# Changing a minibinder against a bacterial chemoreceptor zinc-binding domain-containing protein

Target sequence: MIAETLFGIGKDLFGIFSKLDERRLQRTVRVAEYFSNLAQIIEDTSAYLKQGDYPHGECENLRFHATKMKGTIGDLIGEGEAEAYANRVMDVWEIEQMHAELIGVSPQEREDKLKILDEAAGYFRGVAAHLRVMS

Starting binder sequence: MSKKEKKKKVEELDEQFLEAMDAFENLYETFKKNGSSEDIKELSEEFRKSLKNYEKKAEKIES

This is the structural model for those sequences.
């Protein structure tokens, strides 16, 4: 769920990327910074889950960044779409489910099951990097 | 590098990023379908290779 959400955001931004006004260079940097921060939070979440720990602070950080998503990209991808993505990122039940499912498995199994989350964060860092190149 | 040359290289970079997007989509769809660990590992490696190629090209433009 969260991995699909990050991918969807990246696709939407890429689809409008060439249409950004040159006078919005400062805004493009802010958007890139926002998504770099979100990628970092996802990486930290995965690291805690790999250790068998619940990512308390990271879940709160996810919620906080979700509240900022509509204001950050809503006029780029559509207010309703941005709100839908924000709600999916804010859904900490996915993180709670992942934590519960990983308690009884080996550290290697945790890494294997969390690989998609790690790759999604890497993808999202790529989106941020591409936004910076275009600015 | 001239402004025209940079624009052309950025357009090529767009294409390289699309390859990374496609690779990630294949990985995620296989993950959703409960694909084998071997398939997931292979697709993850393809995605990482794609993304590294992108990063190398991006560094040349920014330098």
């Amino acid at each position: 769920m969260i991995a699909e959400t990050l991918f969807g955001i990246g696709k939407d931004l890429f689809g409008i990327f060439s249409k950004l006004d040159e006078r919005r260079l400062q805004r493009t940097v802010r958007v890139a910074e926002y998504f770099s921060n979100l990628a970092q939070i996802i990486e930290d979440t995965s690291a805690y889950l790999k250790q068998g720990d619940y990512p308390h602070g990271e879940c709160e950080n996810l919620r906080f960044h979700a509240t900022k998503m509509k204001g950050t990209i809503g006029d780029l991808i559509g207010e309703g779409e941005a709100e839908a993505y924000a709600n999916r990122v804010m859904d900490v039940w996915e993180i709670e489910q992942m934590h519960a499912e990983l308690i009884g498995v080996s550290p290697q199994e945790r890494e294997d099951k969390l690989k998609i989350l790690d790759e999604a964060a890497g993808y999202f860092r790529g989106v941020a990097a591409h936004l910076r190149v275009m600015s | 590098m001239s402004k025209k040359e940079k624009k052309k290289k950025v357009e090529e970079l767009d294409e390289q990023f699309l390859e990374a997007m496609d690779a990630f989509e294949n990985l995620y769809e296989t993950f959703k379908k409960n694909g084998s660990s071997e398939d997931i590992k292979e697709l993850s490696e393809e995605f990482r290779k794609s993304l590294k190629n992108y990063e190398k090209k991006a560094e040349k433009i920014e330098s």

All structures and binding effects described here were predicted by computation, not measured in a laboratory.

## Design 1: L13->F and L51->I

The modelled interface deteriorated sharply, and the starting binder remained the baseline. Binder L13 had rested against target H130 and V133, while L51 only grazed target G122 and G126. No reliable binding pose emerged, so neither the larger ring nor the altered branching could be singled out.

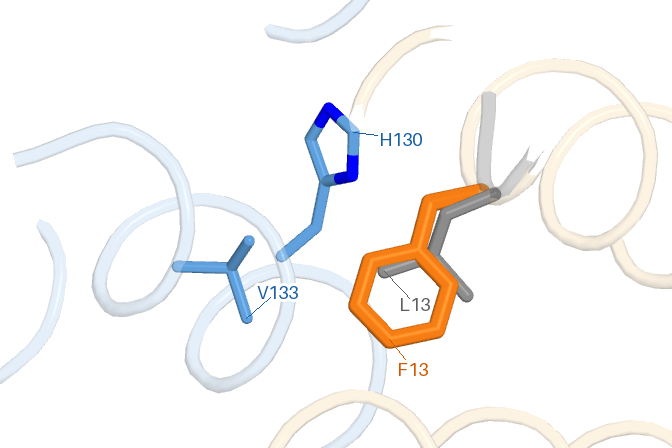
L13->F beside target H130 and V133, with the old side chain gray, the new one orange and target residues blue. These views use one predicted model apiece and draw its polar contacts as dashes; the description keeps to bonds found in a majority of the models.

## Design 2: F17->M and Y28->L

Predicted binding improved, and both changes entered the baseline. M17 kept contact with target F14 and G126, exchanging Y123 and V127 for H130. L28 gave up tyrosine's hydrogen bond to target E4 but added packing against M1 and F7, while binder K32 formed a salt bridge with E4. Nonpolar packing and the new charge pair may have outweighed the lost bond.

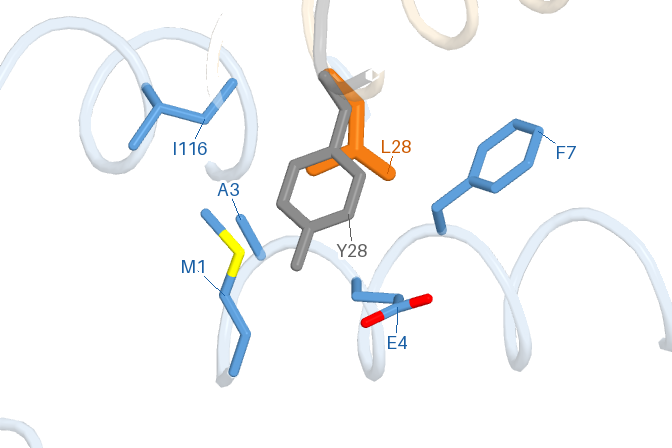
Y28->L with target M1, A3, E4, F7 and I116.

## Design 3: F24->V and F47->Y

This pair scored far below the baseline and yielded no trustworthy pose. Binder F24 had lain among target F7, I116, E119, A120 and Y123, and F47 against E119 and Y123. Valine was probably too small to fill the space around position 24, though it was not tested alone.

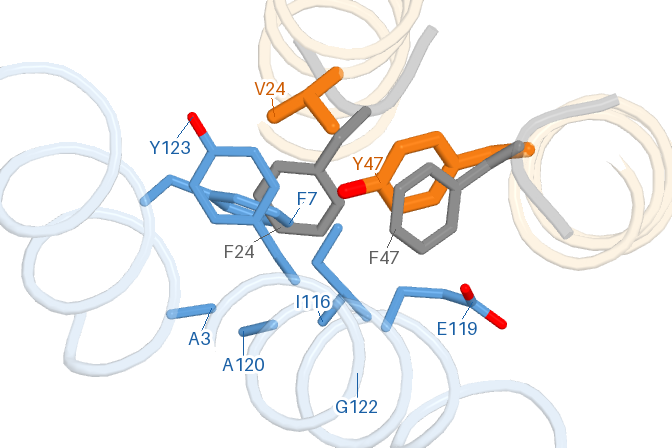
F24->V and F47->Y with target F7, I116, E119, A120 and Y123.

## Design 4: E55->F and E62->L

The calculation favored these changes, and both were kept. Neither glutamate had made steady contact with the target. Now F55 packed against target G126 and A129, L62 met R132 and V133, and binder I61 also reached V133. The hydrophobic replacements apparently extended the interface, with the small glycine and alanine leaving room for a ring.

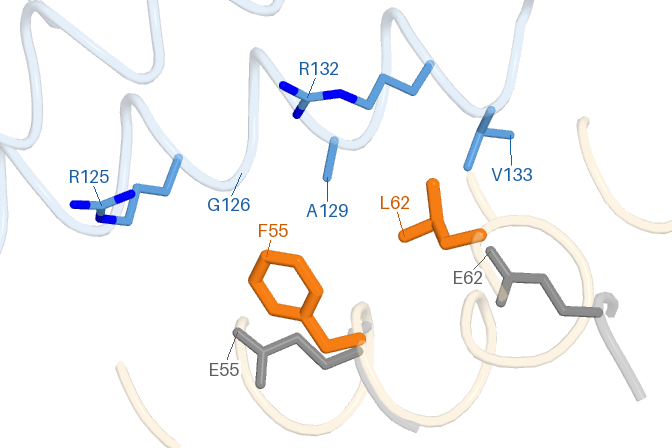
E62->L and E55->F near target G126, A129, R132 and V133, with the old binder laid onto the new pose.

## Design 5: V10->F and L62->W

The enlargements were computed to be strongly unfavorable and were dropped. Binder F10 added target M134 to valine's contact with V133, whereas W62 kept V133 but lost R132. Two large rings may have crowded this end of the target helix, although the contacts hardly explained so large a decline.

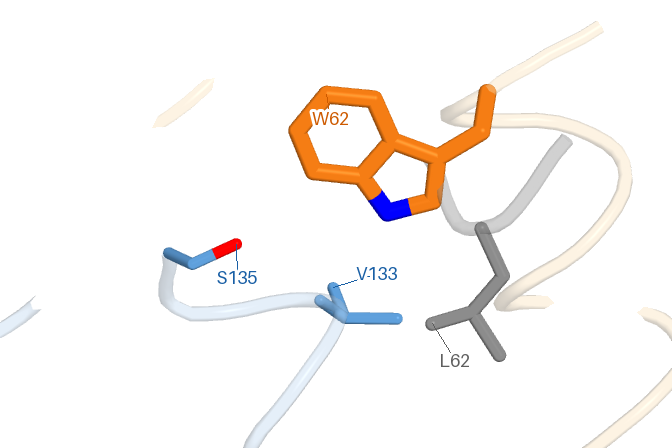
L62->W near target V133 and S135, with the old binder laid onto the new pose.

## Design 6: D14->G and L18->F

Predicted binding was greatly reduced. Binder D14 had packed against target F14 and hydrogen-bonded to H130; glycine scarcely reached either. F18 merely preserved leucine's contact with target F14. Glycine both removes the side chain and tends to destabilize helices, making it the likelier cause.

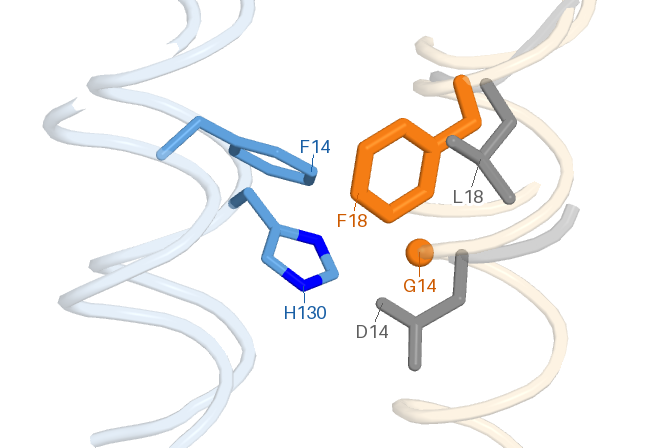
D14->G and L18->F with target F14 and H130.

## Design 7: F31->M and Y54->F

The calculation heavily disfavored this design, which had no dependable pose. Binder F31 had covered target M1 and I116, and Y54 had packed against H130 and hydrogen-bonded to it, including its backbone. Phenylalanine lacks the hydroxyl for such bonds, but losing the ring at 31 may also have mattered.

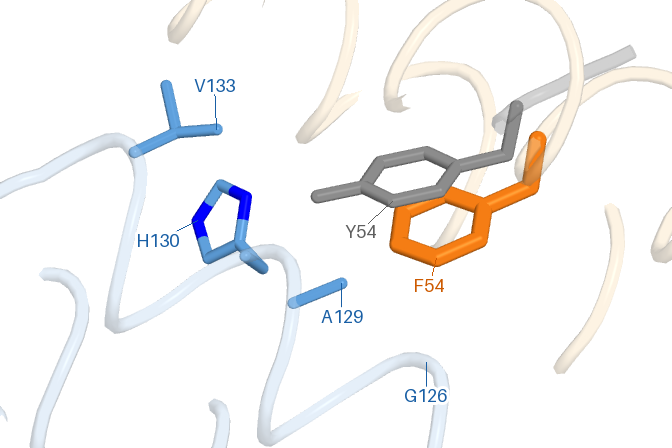
Y54->F with target G126, A129, H130 and V133.

## Design 8: L13->F and F47->N

These changes scored well below the baseline, and the pose became uncertain. Binder L13 had touched target V133, and F47 had packed against E119 and Y123. Small, polar asparagine would poorly replace that ring, although L13->F had already appeared in another steep decline.

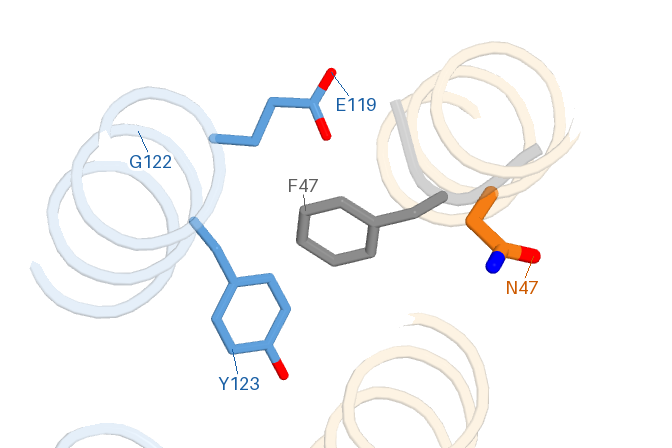
F47->N with target E119, G122 and Y123.

## Design 9: D14->M and K32->Q

The modelled interface deteriorated markedly. Binder M14 packed against target F14 and S18 but lost the hydrogen bond to H130. Neutral Q32 replaced lysine's salt bridge to target E4 with a hydrogen bond and no longer touched M1. Either weakened polar anchor could have contributed.

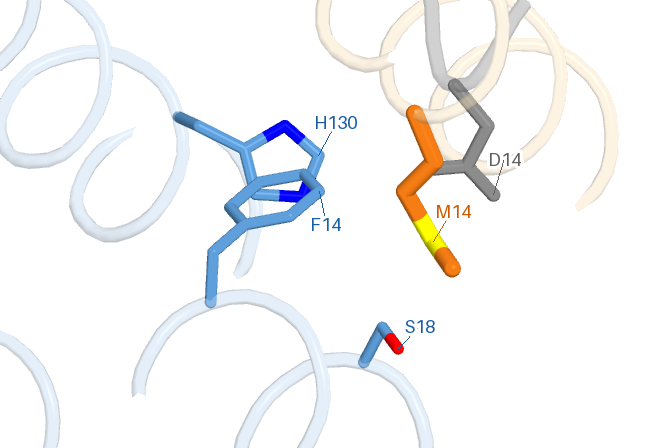
D14->M with target F14, S18 and H130.

## Design 10: K32->H and Y54->L

This combination was computed to be highly unfavorable. Binder H32 barely reached target E4, losing the salt bridge, while L54 packed against G126 and abandoned tyrosine's bonds to H130. New packing elsewhere, including binder F31 against target D112, evidently did not compensate.

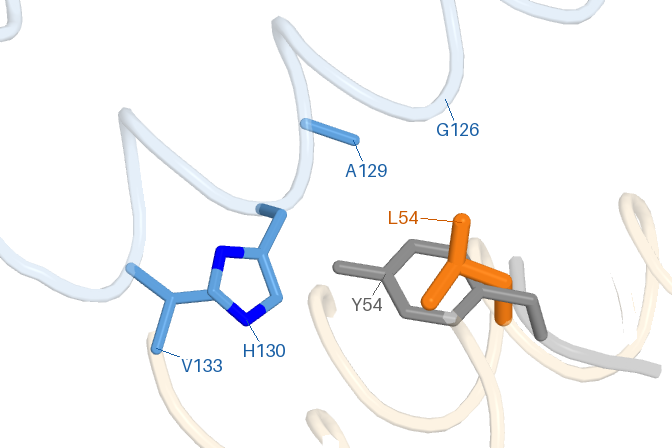
Y54->L with target G126, A129, H130 and V133.

## Design 11: L18->M and S37->K

Predicted binding was essentially unchanged, so the baseline stayed. Binder M18 touched target F14 as leucine had. K37 formed a salt bridge with target D112, which serine had only brushed. A charge pair at the rim may gain little because water competes for both partners.

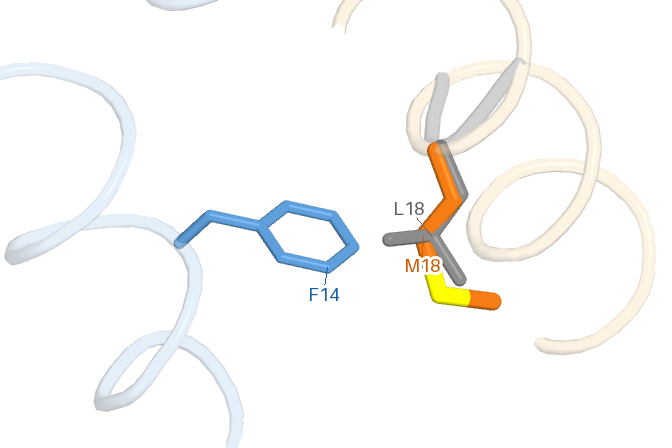
L18->M beside target F14.

## Design 12: M17->F and F55->L

The design scored about level with the baseline and was not adopted. Binder F17 touched the same target residues as methionine: F14, G126, V127 and H130. L55 lost the ring's packing against G126 and only skimmed A129. Both positions seemed to allow some hydrophobic variation, though opposing effects could have cancelled.

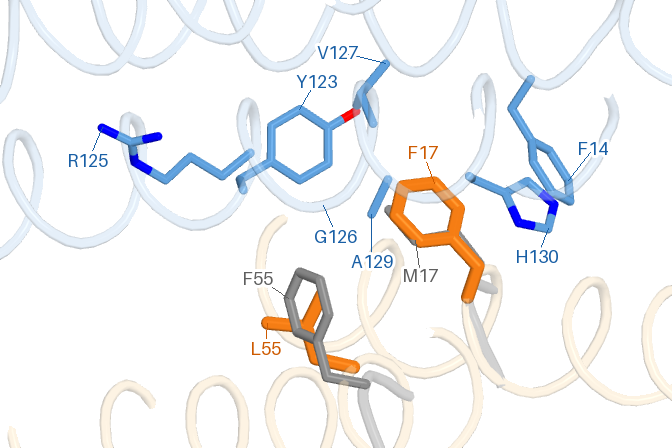
M17->F and F55->L with target F14, G126, V127, A129 and H130.

## Design 13: F31->W and F47->K

Predicted binding fell steeply, leaving no credible pose. Tryptophan may have been too bulky for binder F31's place against target M1 and I116. Lysine at 47 could in principle have paired with target E119, but it removed the ring that had packed against Y123.

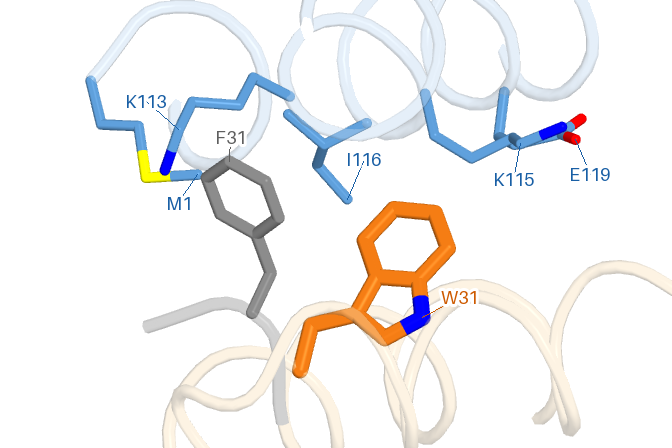
F31->W near target M1, K113 and I116, with the variant laid onto the earlier design's pose.

## Design 14: L13->R and F47->V

The calculation strongly disfavored both changes together. Binder R13 lost leucine's packing against target V133, only grazing that area. V47 left target Y123 and hardly reached E119, and binder D14 lost its hydrogen bond to H130. Poorer hydrophobic contact on both binder helices probably loosened the fit.

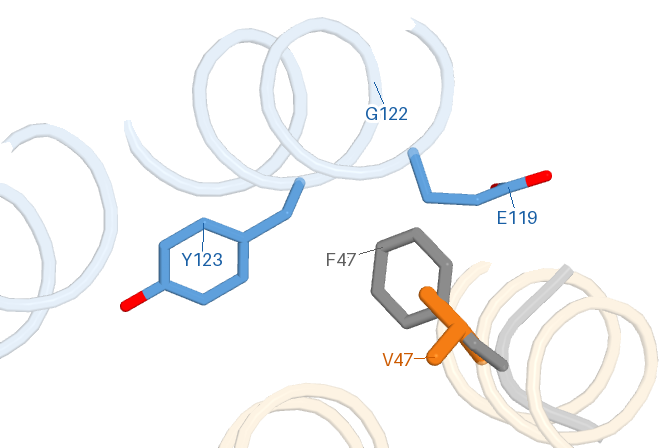
F47->V with target E119, G122 and Y123.

## Design 15: D14->T and M21->A

The modelled interface improved, and this became the baseline. Unlike glycine or methionine, binder T14 preserved both the packing against target F14 and the hydrogen bond to H130. A21 gave up target K11 and F14, kept Y123 and gained F7, while binder E25 formed a salt bridge with K11. The smaller side chain may have let the helices settle closer, though neither change was isolated.

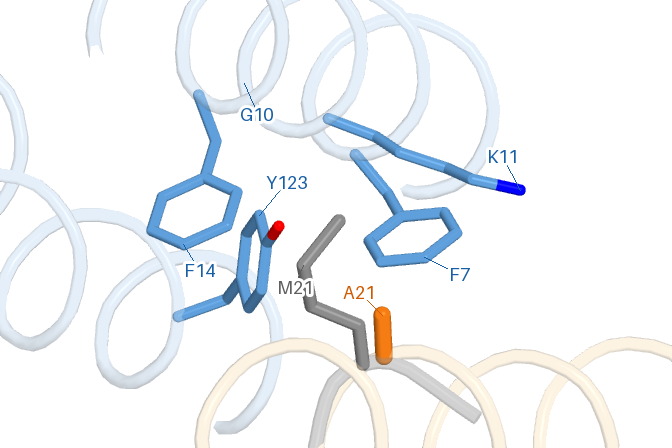
M21->A with target F7, K11, F14 and Y123.

## Design 16: V10->I and F47->Y

Predicted binding stayed about the same, and neither change was kept. Binder I10 packed against target V133 and M134, which valine now barely reached. Y47 kept its packing against E119 and hydrogen-bonded to the backbone of E119 and Y123. This tolerance of tyrosine pointed toward F24->V as the main problem in design 3.

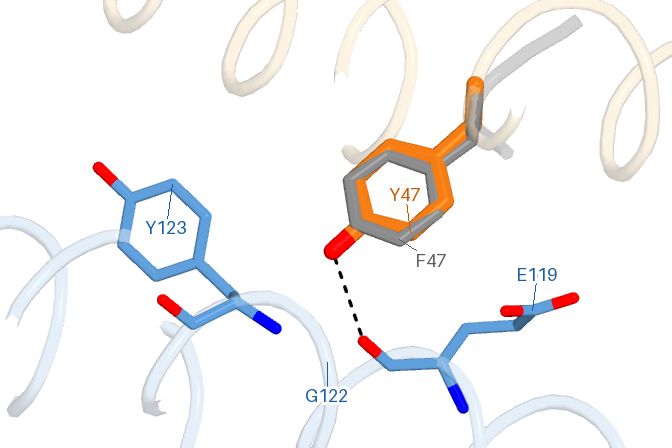
F47->Y with target E119, G122 and Y123.

## Design 17: V10->I and L27->Y

The pair scored far below the baseline, with no convincing pose. Since V10->I had just been tolerated, suspicion fell on L27->Y. Binder L27 had fitted against target I116 and E119, where a longer, rigid tyrosine may not have had room.

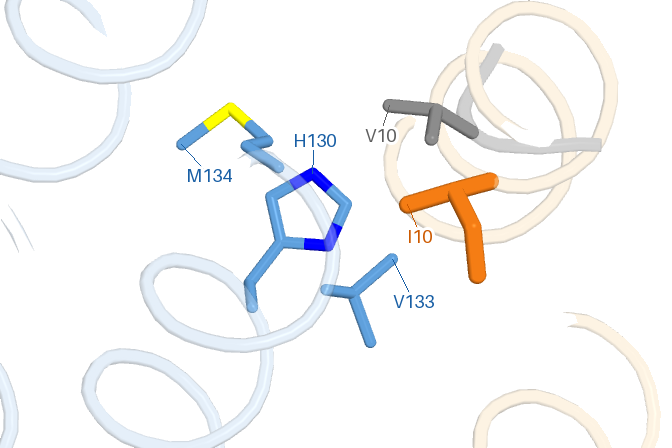
V10->I near target H130, V133 and M134, with the variant laid onto the earlier design's pose.

## Design 18: A21->W and Y54->F

These changes were computed to be severely unfavorable, and no pose could be trusted. Tryptophan probably overfilled binder A21's space beside target F7 and Y123. Y54->F again removed the hydroxyl that bonded to target H130, so either change could have been responsible.

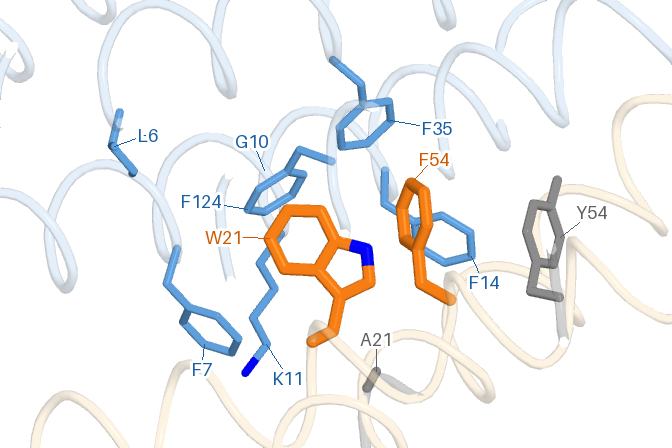
A21->W and Y54->F, with target residues including F7, G10, K11 and F14.

## What the predictions favored

The best binder was design 15, which carried D14->T, F17->M, M21->A, Y28->L, E55->F and E62->L. It scored far above the start and had a confidently modelled interface.

Final binder sequence: MSKKEKKKKVEELTEQMLEAADAFENLLETFKKNGSSEDIKELSEEFRKSLKNYFKKAEKILS

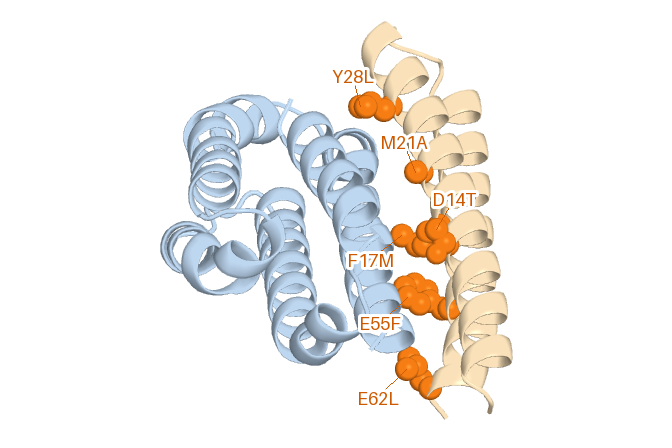
The final complex, with the target pale blue, the binder pale orange and side chains that differ from the start as orange spheres.

The predictions favored a hydrophobic face with closely matched side-chain sizes. Binder F24, L27, L28 and F31 surrounded target I116, with a small alanine at 21 beside target F7 and Y123. Position 17 accepted methionine or phenylalanine, and 47 suited phenylalanine or tyrosine. Hydrophobic residues at binder 13, 55 and 62 covered the target helix from G126 to V133.

The favored polar anchors were threonine or aspartate at binder 14 and tyrosine at 54 for target H130, and lysine at 32 for target E4. Binder E25 also paired with target K11, and S44 and R48 with E119.

Because changes came in pairs, the cautions are inferences. The calculations argued against removing the anchors at 14, 32 or 54, shrinking F24, making 47 nonaromatic, adding charge at 13, or placing bulkier rings at 10, 13, 21, 27, 31 or 62.